Side-chain recognition between an antibody Fv and RegX3

The starting design is an antibody Fv that sits against a helical face and the adjoining loops of the bacterial sensory transduction protein RegX3. All structures and binding effects described here are predicted by computation, and none has been measured.

The target sequence is: MGPPRVLIVEDEPNIVLSLEFLMKKAGLETEVVRDGRAALARLDGEPADVVILDLMLPGVDGFEILRELRSRPGWSQTRVVVLTARGRQNERERGLELGADDYVTKPFSTRELLERVKALLAGGADG

The starting design is: VH: QVQLVQSGAEVKKPGASVKVSCKAFGYTFEADILHWVRQAPGQGLEWVGWIIGDGDKTNYAQKFQGRVTMTRDTSISTAYMELSRLRSDDTAVYYCARLDVFSHYKEIWGQGTMVTVSS VL: DIQMTQSPSSVSASVGDRVTIACRASESISKHLNWYQQRPGKAPQLLIYAASSLQSGVPSRFSGSGSGTDFTLTINSLQPEDFATYYCQQVSSDPWTFGGGTKLEIK

Computed backbone of the complex, before any changes:
């Protein structure tokens, strides 16, 4: 069993750099996808343990990525944290309806995001 | 309440090295990105590079590659930029800046350190 | 490297005027563009990030727009304290590069 894998779907380079550093320092493996088309293609590969999905990704609608992820049996155990913009209440509600496990509103503390990721991984592990 | 305080002005001769410090107050380093930006007198801003972690990852502008080293010591909340083989065109104010994209995209700048390179 | 071309290099305007500053990237940077204000003798201050998002405490007379390669900073109803040099910066890819600056002079 390798370390848990986190798939980061985010195009903002500074967010990616900070997330990769923080997650790797916490003992998690990271993989980054920066555009919506690549994110959809990535769903054909091995599932991640957690997906951090930015809804503000250019190109493909982030909700379409979430819906496609949830339609795939291989990704049924994957936990999904959605990143939303402040003031986008409808995105939060829609993300949860489509099967996101948690949401985080930008801006947020990197520590808080890591804690939510760890909680999702621990909840799944205790099963 | 976060503040970055830089070391004082320095006068150096060509060929020497300088090490500028940047101490953080009211904050413990985490996954934030620390940038260094310089500004020659009367000129625009020039990015030197960034560092994250205790030097776990750095990236430098090509023109400084091989002459600049960025380090951090999180036990004393201090970052350093060392520039070697100084030339007169390295005369500038050097700024450190902390970027936290996860807390309202806060960007805090140090007050700047004037480095003068003259014979 | 992504080159940032900023225009005009200087502008002279009166209090109350509307001023627009342009910034163009040599290739698409999506919305990964910052705007900075630098008053004489001071460190730069972030005004706008992600092309259009105002930093906390920035007056609403400042606004940013654009995506891809073309971006603008607009100051509505210019105030005396807005006399400064303004820089755009792309943060899409390393090295992170600045525009050449626009010096705003008050008539």
């Amino acid at each position: 069993m390798g370390p848990p894998r986190v798939l980061i779907v985010e195009d903002e380079p500074n967010i990616v750099l900070s997330l990769e550093f923080l997650m790797k320092k916490a003992g998690l493996e990271t993989e980054v996808v920066r555009d919506g088309r690549a994110a959809l293609a990535r769903l054909d590969g091995e599932p991640a343990d957690v997906v951090i999905l930015d809804l503000m990704l250019p190109g493909v609608d982030g909700f379409e990525i979430l819906r496609e992820l949830r339609s795939r049996p291989g990704w049924s155990q994957t936990r999904v944290v959605v990143l939303t913009a402040r003031g986008r209440q409808n995105e939060r509600e829609r993300g949860l309806e489509l099967g996101a496990d948690d949401y985080v509103t930008k801006p947020f503390s990197t520590r808080e995001l890591l804690e939510r990721v760890k909680a999702l991984l621990a909840g799944g592990a205790d099963g | 309440q976060v503040q970055l305080v830089q070391s004082g002005a320095e006068v150096k001769k060509p060929g020497a090295s300088v090490k500028v410090s940047c101490k953080a107050f009211g904050y413990t380093f985490e996954a934030d990105i620390l940038h260094w930006v310089r500004q020659a007198p009367g000129q625009g801003l020039e990015w030197v590079g960034w560092i994250i972690g205790d030097g776990d990852k750095t990236n430098y502008a090509q023109k400084f590659q091989g002459r600049v080293t960025m380090t951090r010591d999180t036990s004393i909340s201090t970052a350093y930029m060392e520039l070697s083989r100084l030339r007169s065109d390295d005369t500038a104010v050097y700024y450190c800046a902390r970027l936290d994209v996860f807390s309202h995209y806060k960007e805090i700048w140090g007050q700047g350190t004037m480095v003068t390179v003259s014979s | 490297d992504i080159q940032m071309t900023q225009s005009p290099s200087s502008v002279s305007a009166s209090v109350g005027d509307r001023v627009t500053i342009a910034c163009r990237a040599s290739e698409s940077i999506s919305k990964h563009l910052n705007w900075y204000q630098q008053r004489p003798g001071k460190a730069p201050q972030l005004l706008i990030y992600a092309a259009s998002s105002l930093q906390s405490g920035v007056p609403s007379r400042f606004s940013g727009s654009g995506s891809g390669t073309d971006f603008t900073l607009t100051i509505n109803s210019l105030q005396p304290e807005d006399f400064a040099t303004y820089y755009c910066q792309q943060v899409s890819s390393d090295p992170w590069t600045f525009g050449g600056g626009t010096k705003l002079e008050i008539k």

Numbering is sequential along each chain. Binder residues are marked heavy or light, and all others belong to the target.

The heavy chain supplies most of the interface. Heavy I33, W50 and I52 gather around target L17, heavy A31 makes a backbone hydrogen bond to S18, and heavy E30 pairs with R111. In CDR-H3, heavy F102 lies among S18, L19, F108 and T110, while heavy Y105 hydrogen-bonds to N14. The light chain meets the stretch from D11 to N14. This design is the first template, and any mutant that outranks the template replaces it.

Light K31R/V91Y ranks far higher than the starting design. In CDR-L1, the lysine has no lasting partner, whereas the arginine forms a salt bridge with D11. In CDR-L3, the valine only grazes the target, but the tyrosine rests on E12 and P13 and hydrogen-bonds to E12. Both plausibly suit this acidic patch, one through charge and the other through reach and a hydroxyl group. The pair is carried forward.

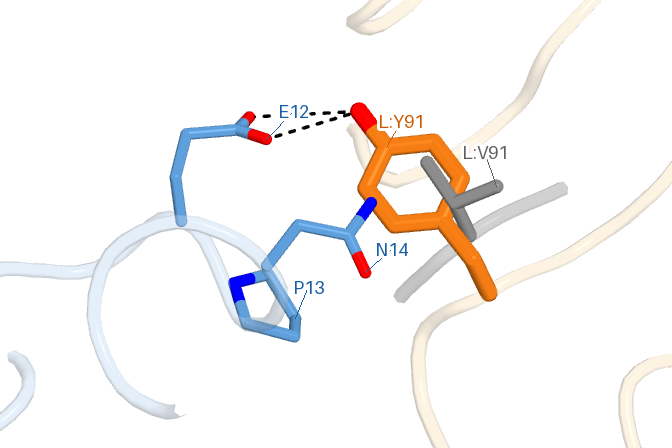
Light V91Y near target E12, P13 and N14, with the old side chain gray, the new one orange and target residues blue. Only one of the repeated predictions is pictured each time, with dashes for its possible hydrogen bonds; the text goes by what most predictions agree on, which may be fewer bonds.

Heavy Y105R with light R31E reduces predicted binding. The hydrogen bond from heavy 105 to N14 and the bridge from light 31 to D11 both disappear, and neither replacement finds a stable contact. A glutamate near D11 is probably repelled, although either mutation could account for the loss.

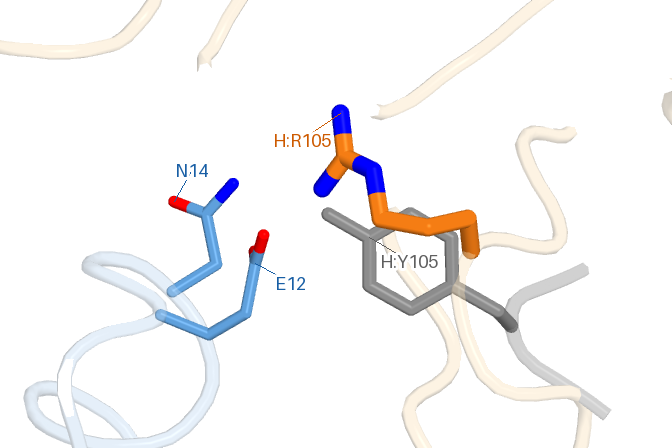
Heavy Y105R beside target E12 and N14.

Heavy W50N/F102L underperforms in silico. The asparagine in CDR-H2 gives up the tryptophan's contact with L17. The leucine touches I15 but leaves the phenylalanine's site and loses its backbone hydrogen bond with F108. The smaller side chains appear to cover these largely nonpolar surfaces less well.

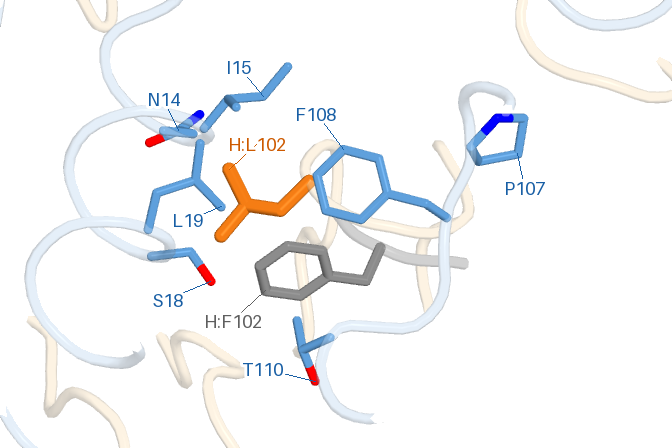
Heavy F102L among target I15, S18, L19, F108 and T110.

With heavy F29D/E30D, the modelled interface improves. Heavy 29 in CDR-H1, previously without a steady contact, now hydrogen-bonds to T110. Heavy 30 trades its salt bridge with R111 for one with K25 and settles against F21, as does heavy A31. The short acidic side chains seem to seat this loop better, and the mutant becomes the template.

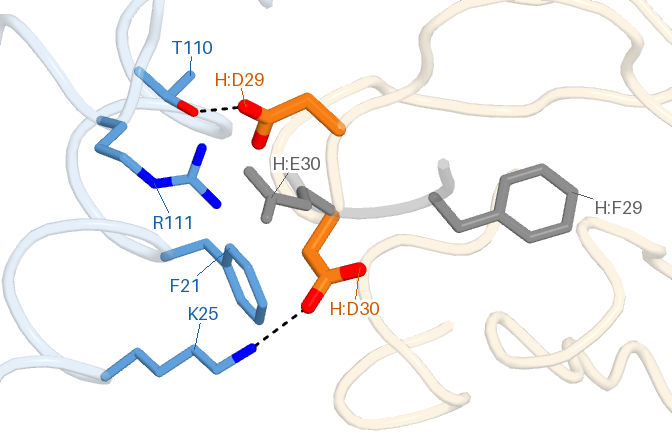
Heavy F29D/E30D with target F21, K25, T110 and R111.

Light R31K/Y91V ranks far lower. The lysine still bridges to D11, but lacks the arginine's hydrogen bond to the M56 backbone and its contact with P58. The valine loses the bond to E12 and scarcely reaches P13. Charge pairing alone is apparently insufficient on this side of the interface.

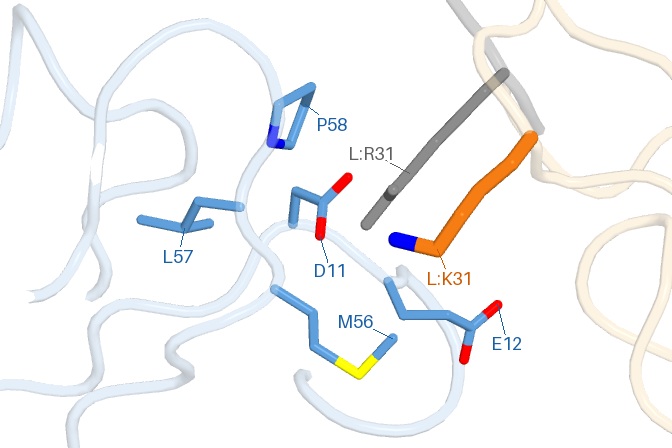
Light R31K near target D11, M56 and P58.

Heavy S103A with light Y91T sharply reduces predicted binding. Heavy 103 is marginal to the interface before and after. The threonine only brushes E12 and P13, and heavy V101 loses its packing against N14 and I15. A hydroxyl on so short a side chain seems a poor substitute for tyrosine's.

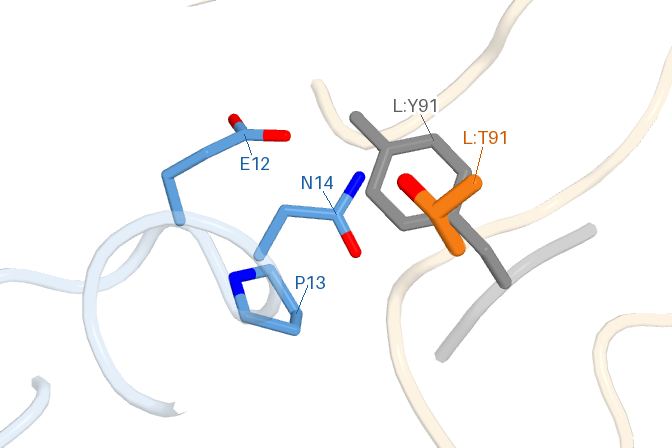
Light Y91T beside target E12, P13 and N14.

Heavy G53L with light Y91V underperforms by a wide margin in silico. In the template, the glycine skims F21 and the tyrosine engages E12 and P13. The mutant cannot be placed reliably on the target, so there are no new contacts to explain the result.

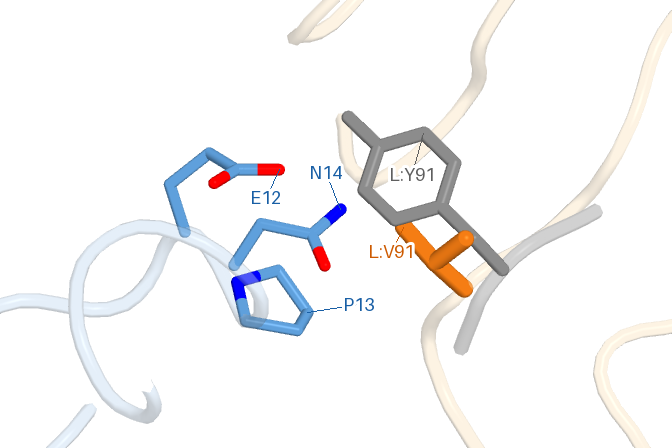
Light Y91V with target E12, P13 and N14.

With heavy D56T and light Y91N, the modelled interface deteriorates greatly. The threonine retains little of the aspartate's contact with F21. The asparagine keeps a hydrogen bond to E12 but loses the packing against E12 and P13, which suggests that the tyrosine's ring matters in addition to its hydroxyl.

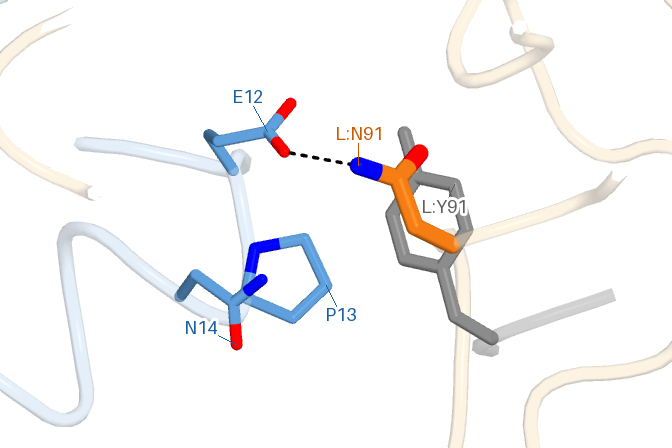
Light Y91N near target E12, P13 and N14.

Heavy G53N/Y105F ranks lower. The asparagine gains contact with F21, while heavy D30 and A31 lose theirs. In this template, heavy Y105 lies against E12 and N14 and hydrogen-bonds to both, but phenylalanine holds neither. The hydroxyl may be what anchors the ring on this polar surface.

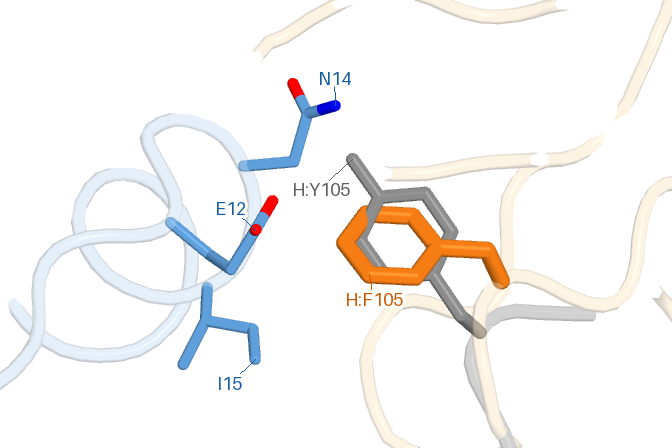
Heavy Y105F beside target E12, N14 and I15.

Predicted binding is much reduced by heavy I52W/D56Y. The isoleucine spans L17 and F21, whereas the tryptophan reaches only F21, and the tyrosine loses the aspartate's hold on that ring. Heavy A31 also loses its bond to S18, so the added bulk in CDR-H2 may disturb the neighbouring loop.

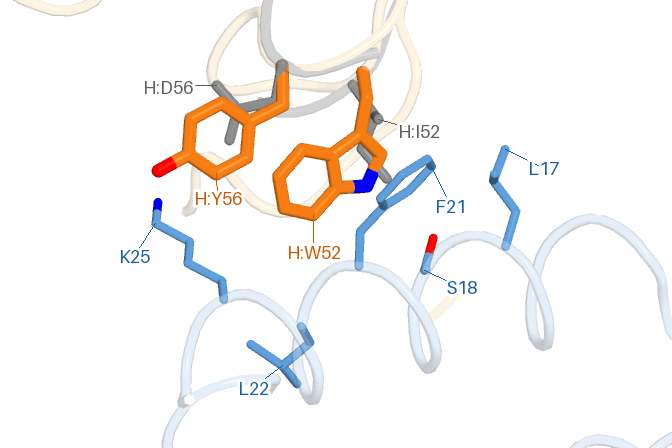
Heavy I52W/D56Y with target L17, S18 and F21.

Heavy I33R/I52T ranks far below the template. The arginine keeps contact with L17 but not N14, and the threonine lets go of L17 and F21. Heavy W50 also parts from L17. Charged and polar groups probably break up the hydrophobic cluster around this leucine.

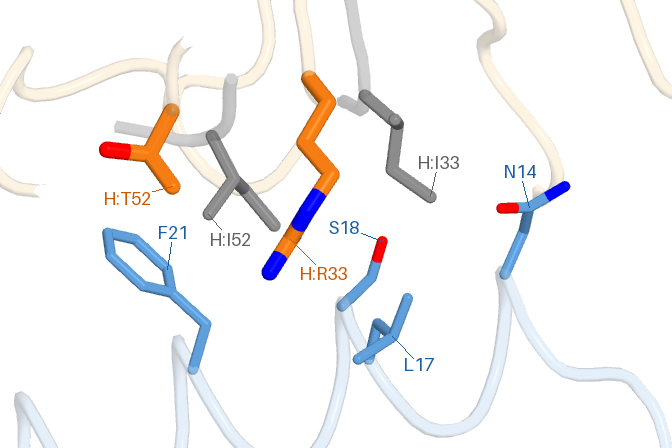
Heavy I33R/I52T with target N14, L17, S18 and F21.

The modelled interface deteriorates with heavy D29N/A31L. The asparagine loses the hydrogen bond to T110. The leucine touches F21, L22 and T110, but forfeits the alanine's backbone bond to S18. Broader nonpolar contact does not seem to repay the lost polar anchors.

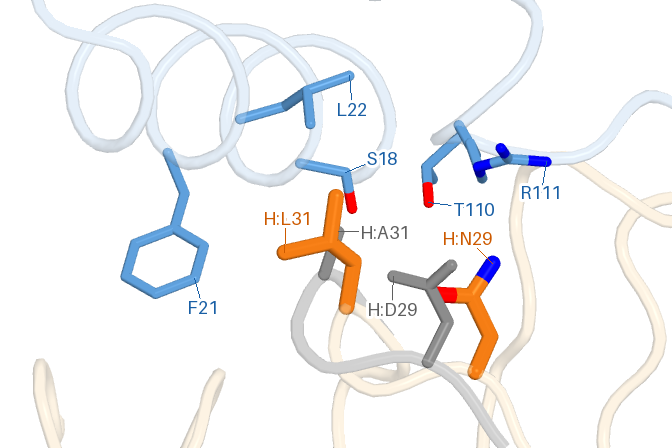
Heavy D29N/A31L among target S18, F21, L22 and T110.

Heavy I52R/S103G underperforms the template in silico. The arginine preserves packing with L17 and F21, bonds to the L17 backbone and bridges to E20, while the glycine remains peripheral. However, the new charge lies close to K24, and heavy I33 and Y105 lose packing against N14. These costs may outweigh the added bonds.

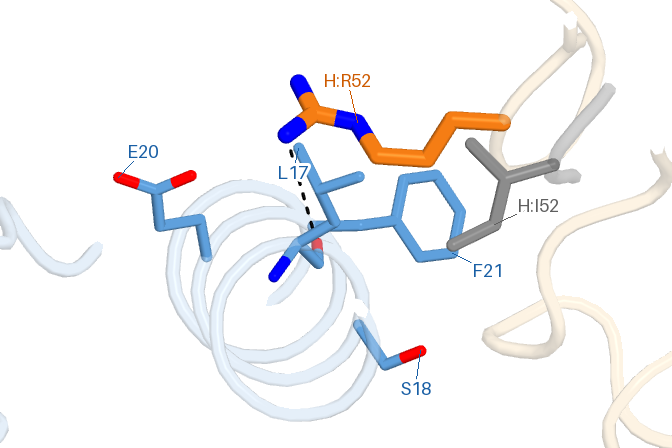
Heavy I52R near target L17, E20 and F21.

Heavy A31G with light Y91V greatly reduces predicted binding. The glycine loses the bond to S18 and most of the contact with F21, perhaps because the loop is more flexible. The valine again fails to engage E12, and heavy Y105 no longer bonds to N14.

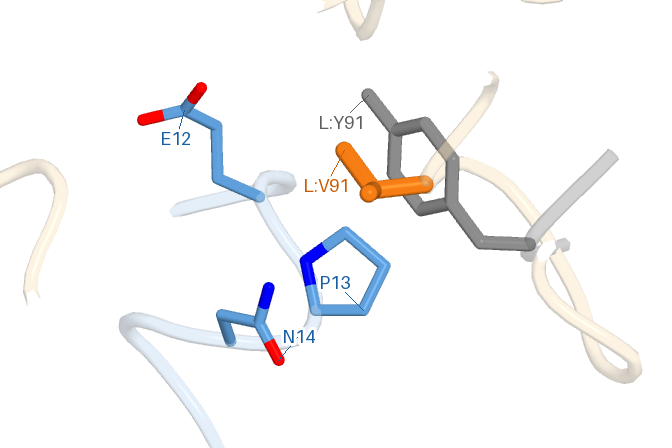
Light Y91V beside target E12, P13 and N14.

Heavy I33F/Y105R ranks much lower. The phenylalanine keeps the isoleucine's partners, N14 and L17, although heavy I52 loses contact with L17. The arginine abandons E12 and N14 and merely grazes P107. Loss of the tyrosine is a likely contributor, possibly compounded by crowding around L17.

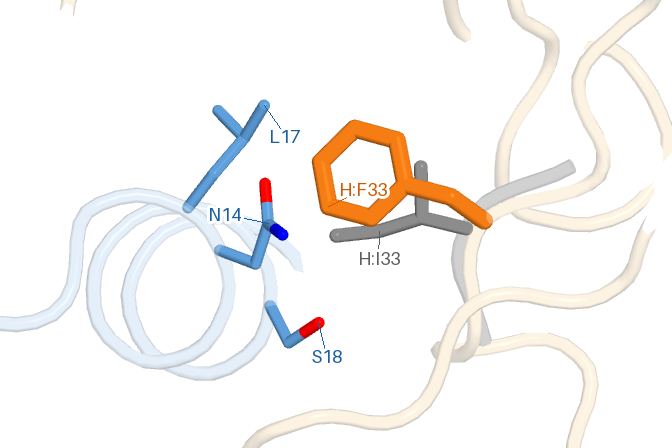
Heavy I33F with target N14, L17 and S18.

Heavy D30L/S103R leaves predicted binding essentially unchanged, and the template is retained. The leucine stays against F21 but cannot bridge to K25. The arginine adds a main-chain hydrogen bond with F108 and contact with S109. Gain and loss may cancel, or both may be small.

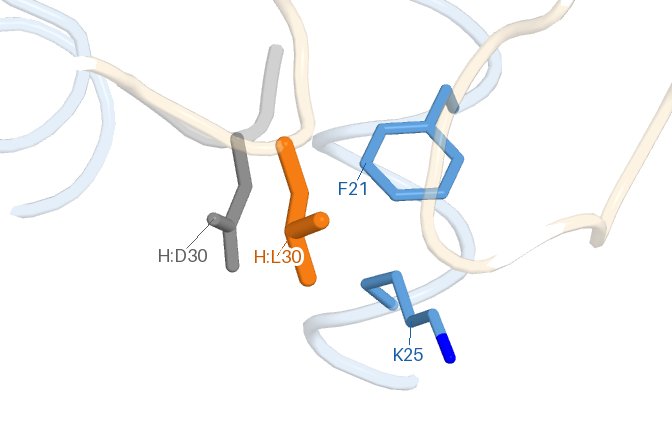
Heavy D30L beside target F21 and K25.

The best design overall combines light K31R/V91Y with heavy F29D/E30D. It ranks far higher than the start, and its interface is predicted with moderate confidence.

Its sequence is: VH: QVQLVQSGAEVKKPGASVKVSCKAFGYTDDADILHWVRQAPGQGLEWVGWIIGDGDKTNYAQKFQGRVTMTRDTSISTAYMELSRLRSDDTAVYYCARLDVFSHYKEIWGQGTMVTVSS VL: DIQMTQSPSSVSASVGDRVTIACRASESISRHLNWYQQRPGKAPQLLIYAASSLQSGVPSRFSGSGSGTDFTLTINSLQPEDFATYYCQQYSSDPWTFGGGTKLEIK

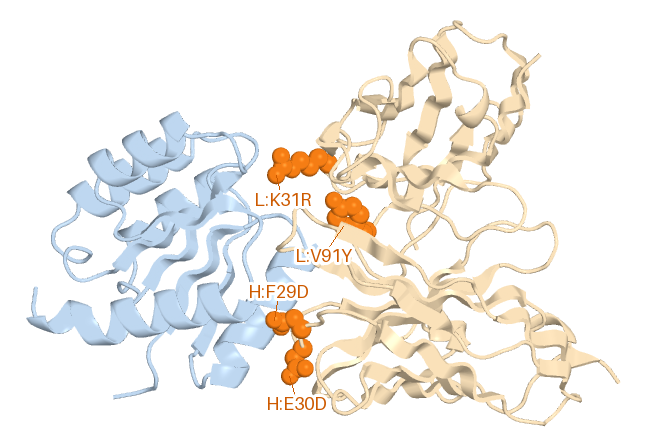
The final complex, with the target pale blue, the binder pale orange and side chains that differ from the start as orange spheres.

Because every mutant carries a pair of mutations, preferences at single positions remain inferences. At the target's acidic D11 and E12, the predictions favor arginine at light 31 and, most consistently, tyrosine at light 91, where every mutant with a smaller replacement ranks far lower. In CDR-H3, they favor phenylalanine at heavy 102 against L19 and F108, and tyrosine at heavy 105 for hydrogen bonding to E12 and N14.

Around target L17 and F21, the favored arrangement is hydrophobic and closely fitted, with isoleucines at heavy 33 and 52, tryptophan at heavy 50 and alanine at heavy 31. Aspartates at heavy 29 and 30 suit the rim near T110 and K25, though the bridge to K25 may be dispensable. The predictions argue against shrinking the contacting aromatics, removing the tyrosine hydroxyls, placing an acid near D11, or adding bulk or charge to the cluster around L17.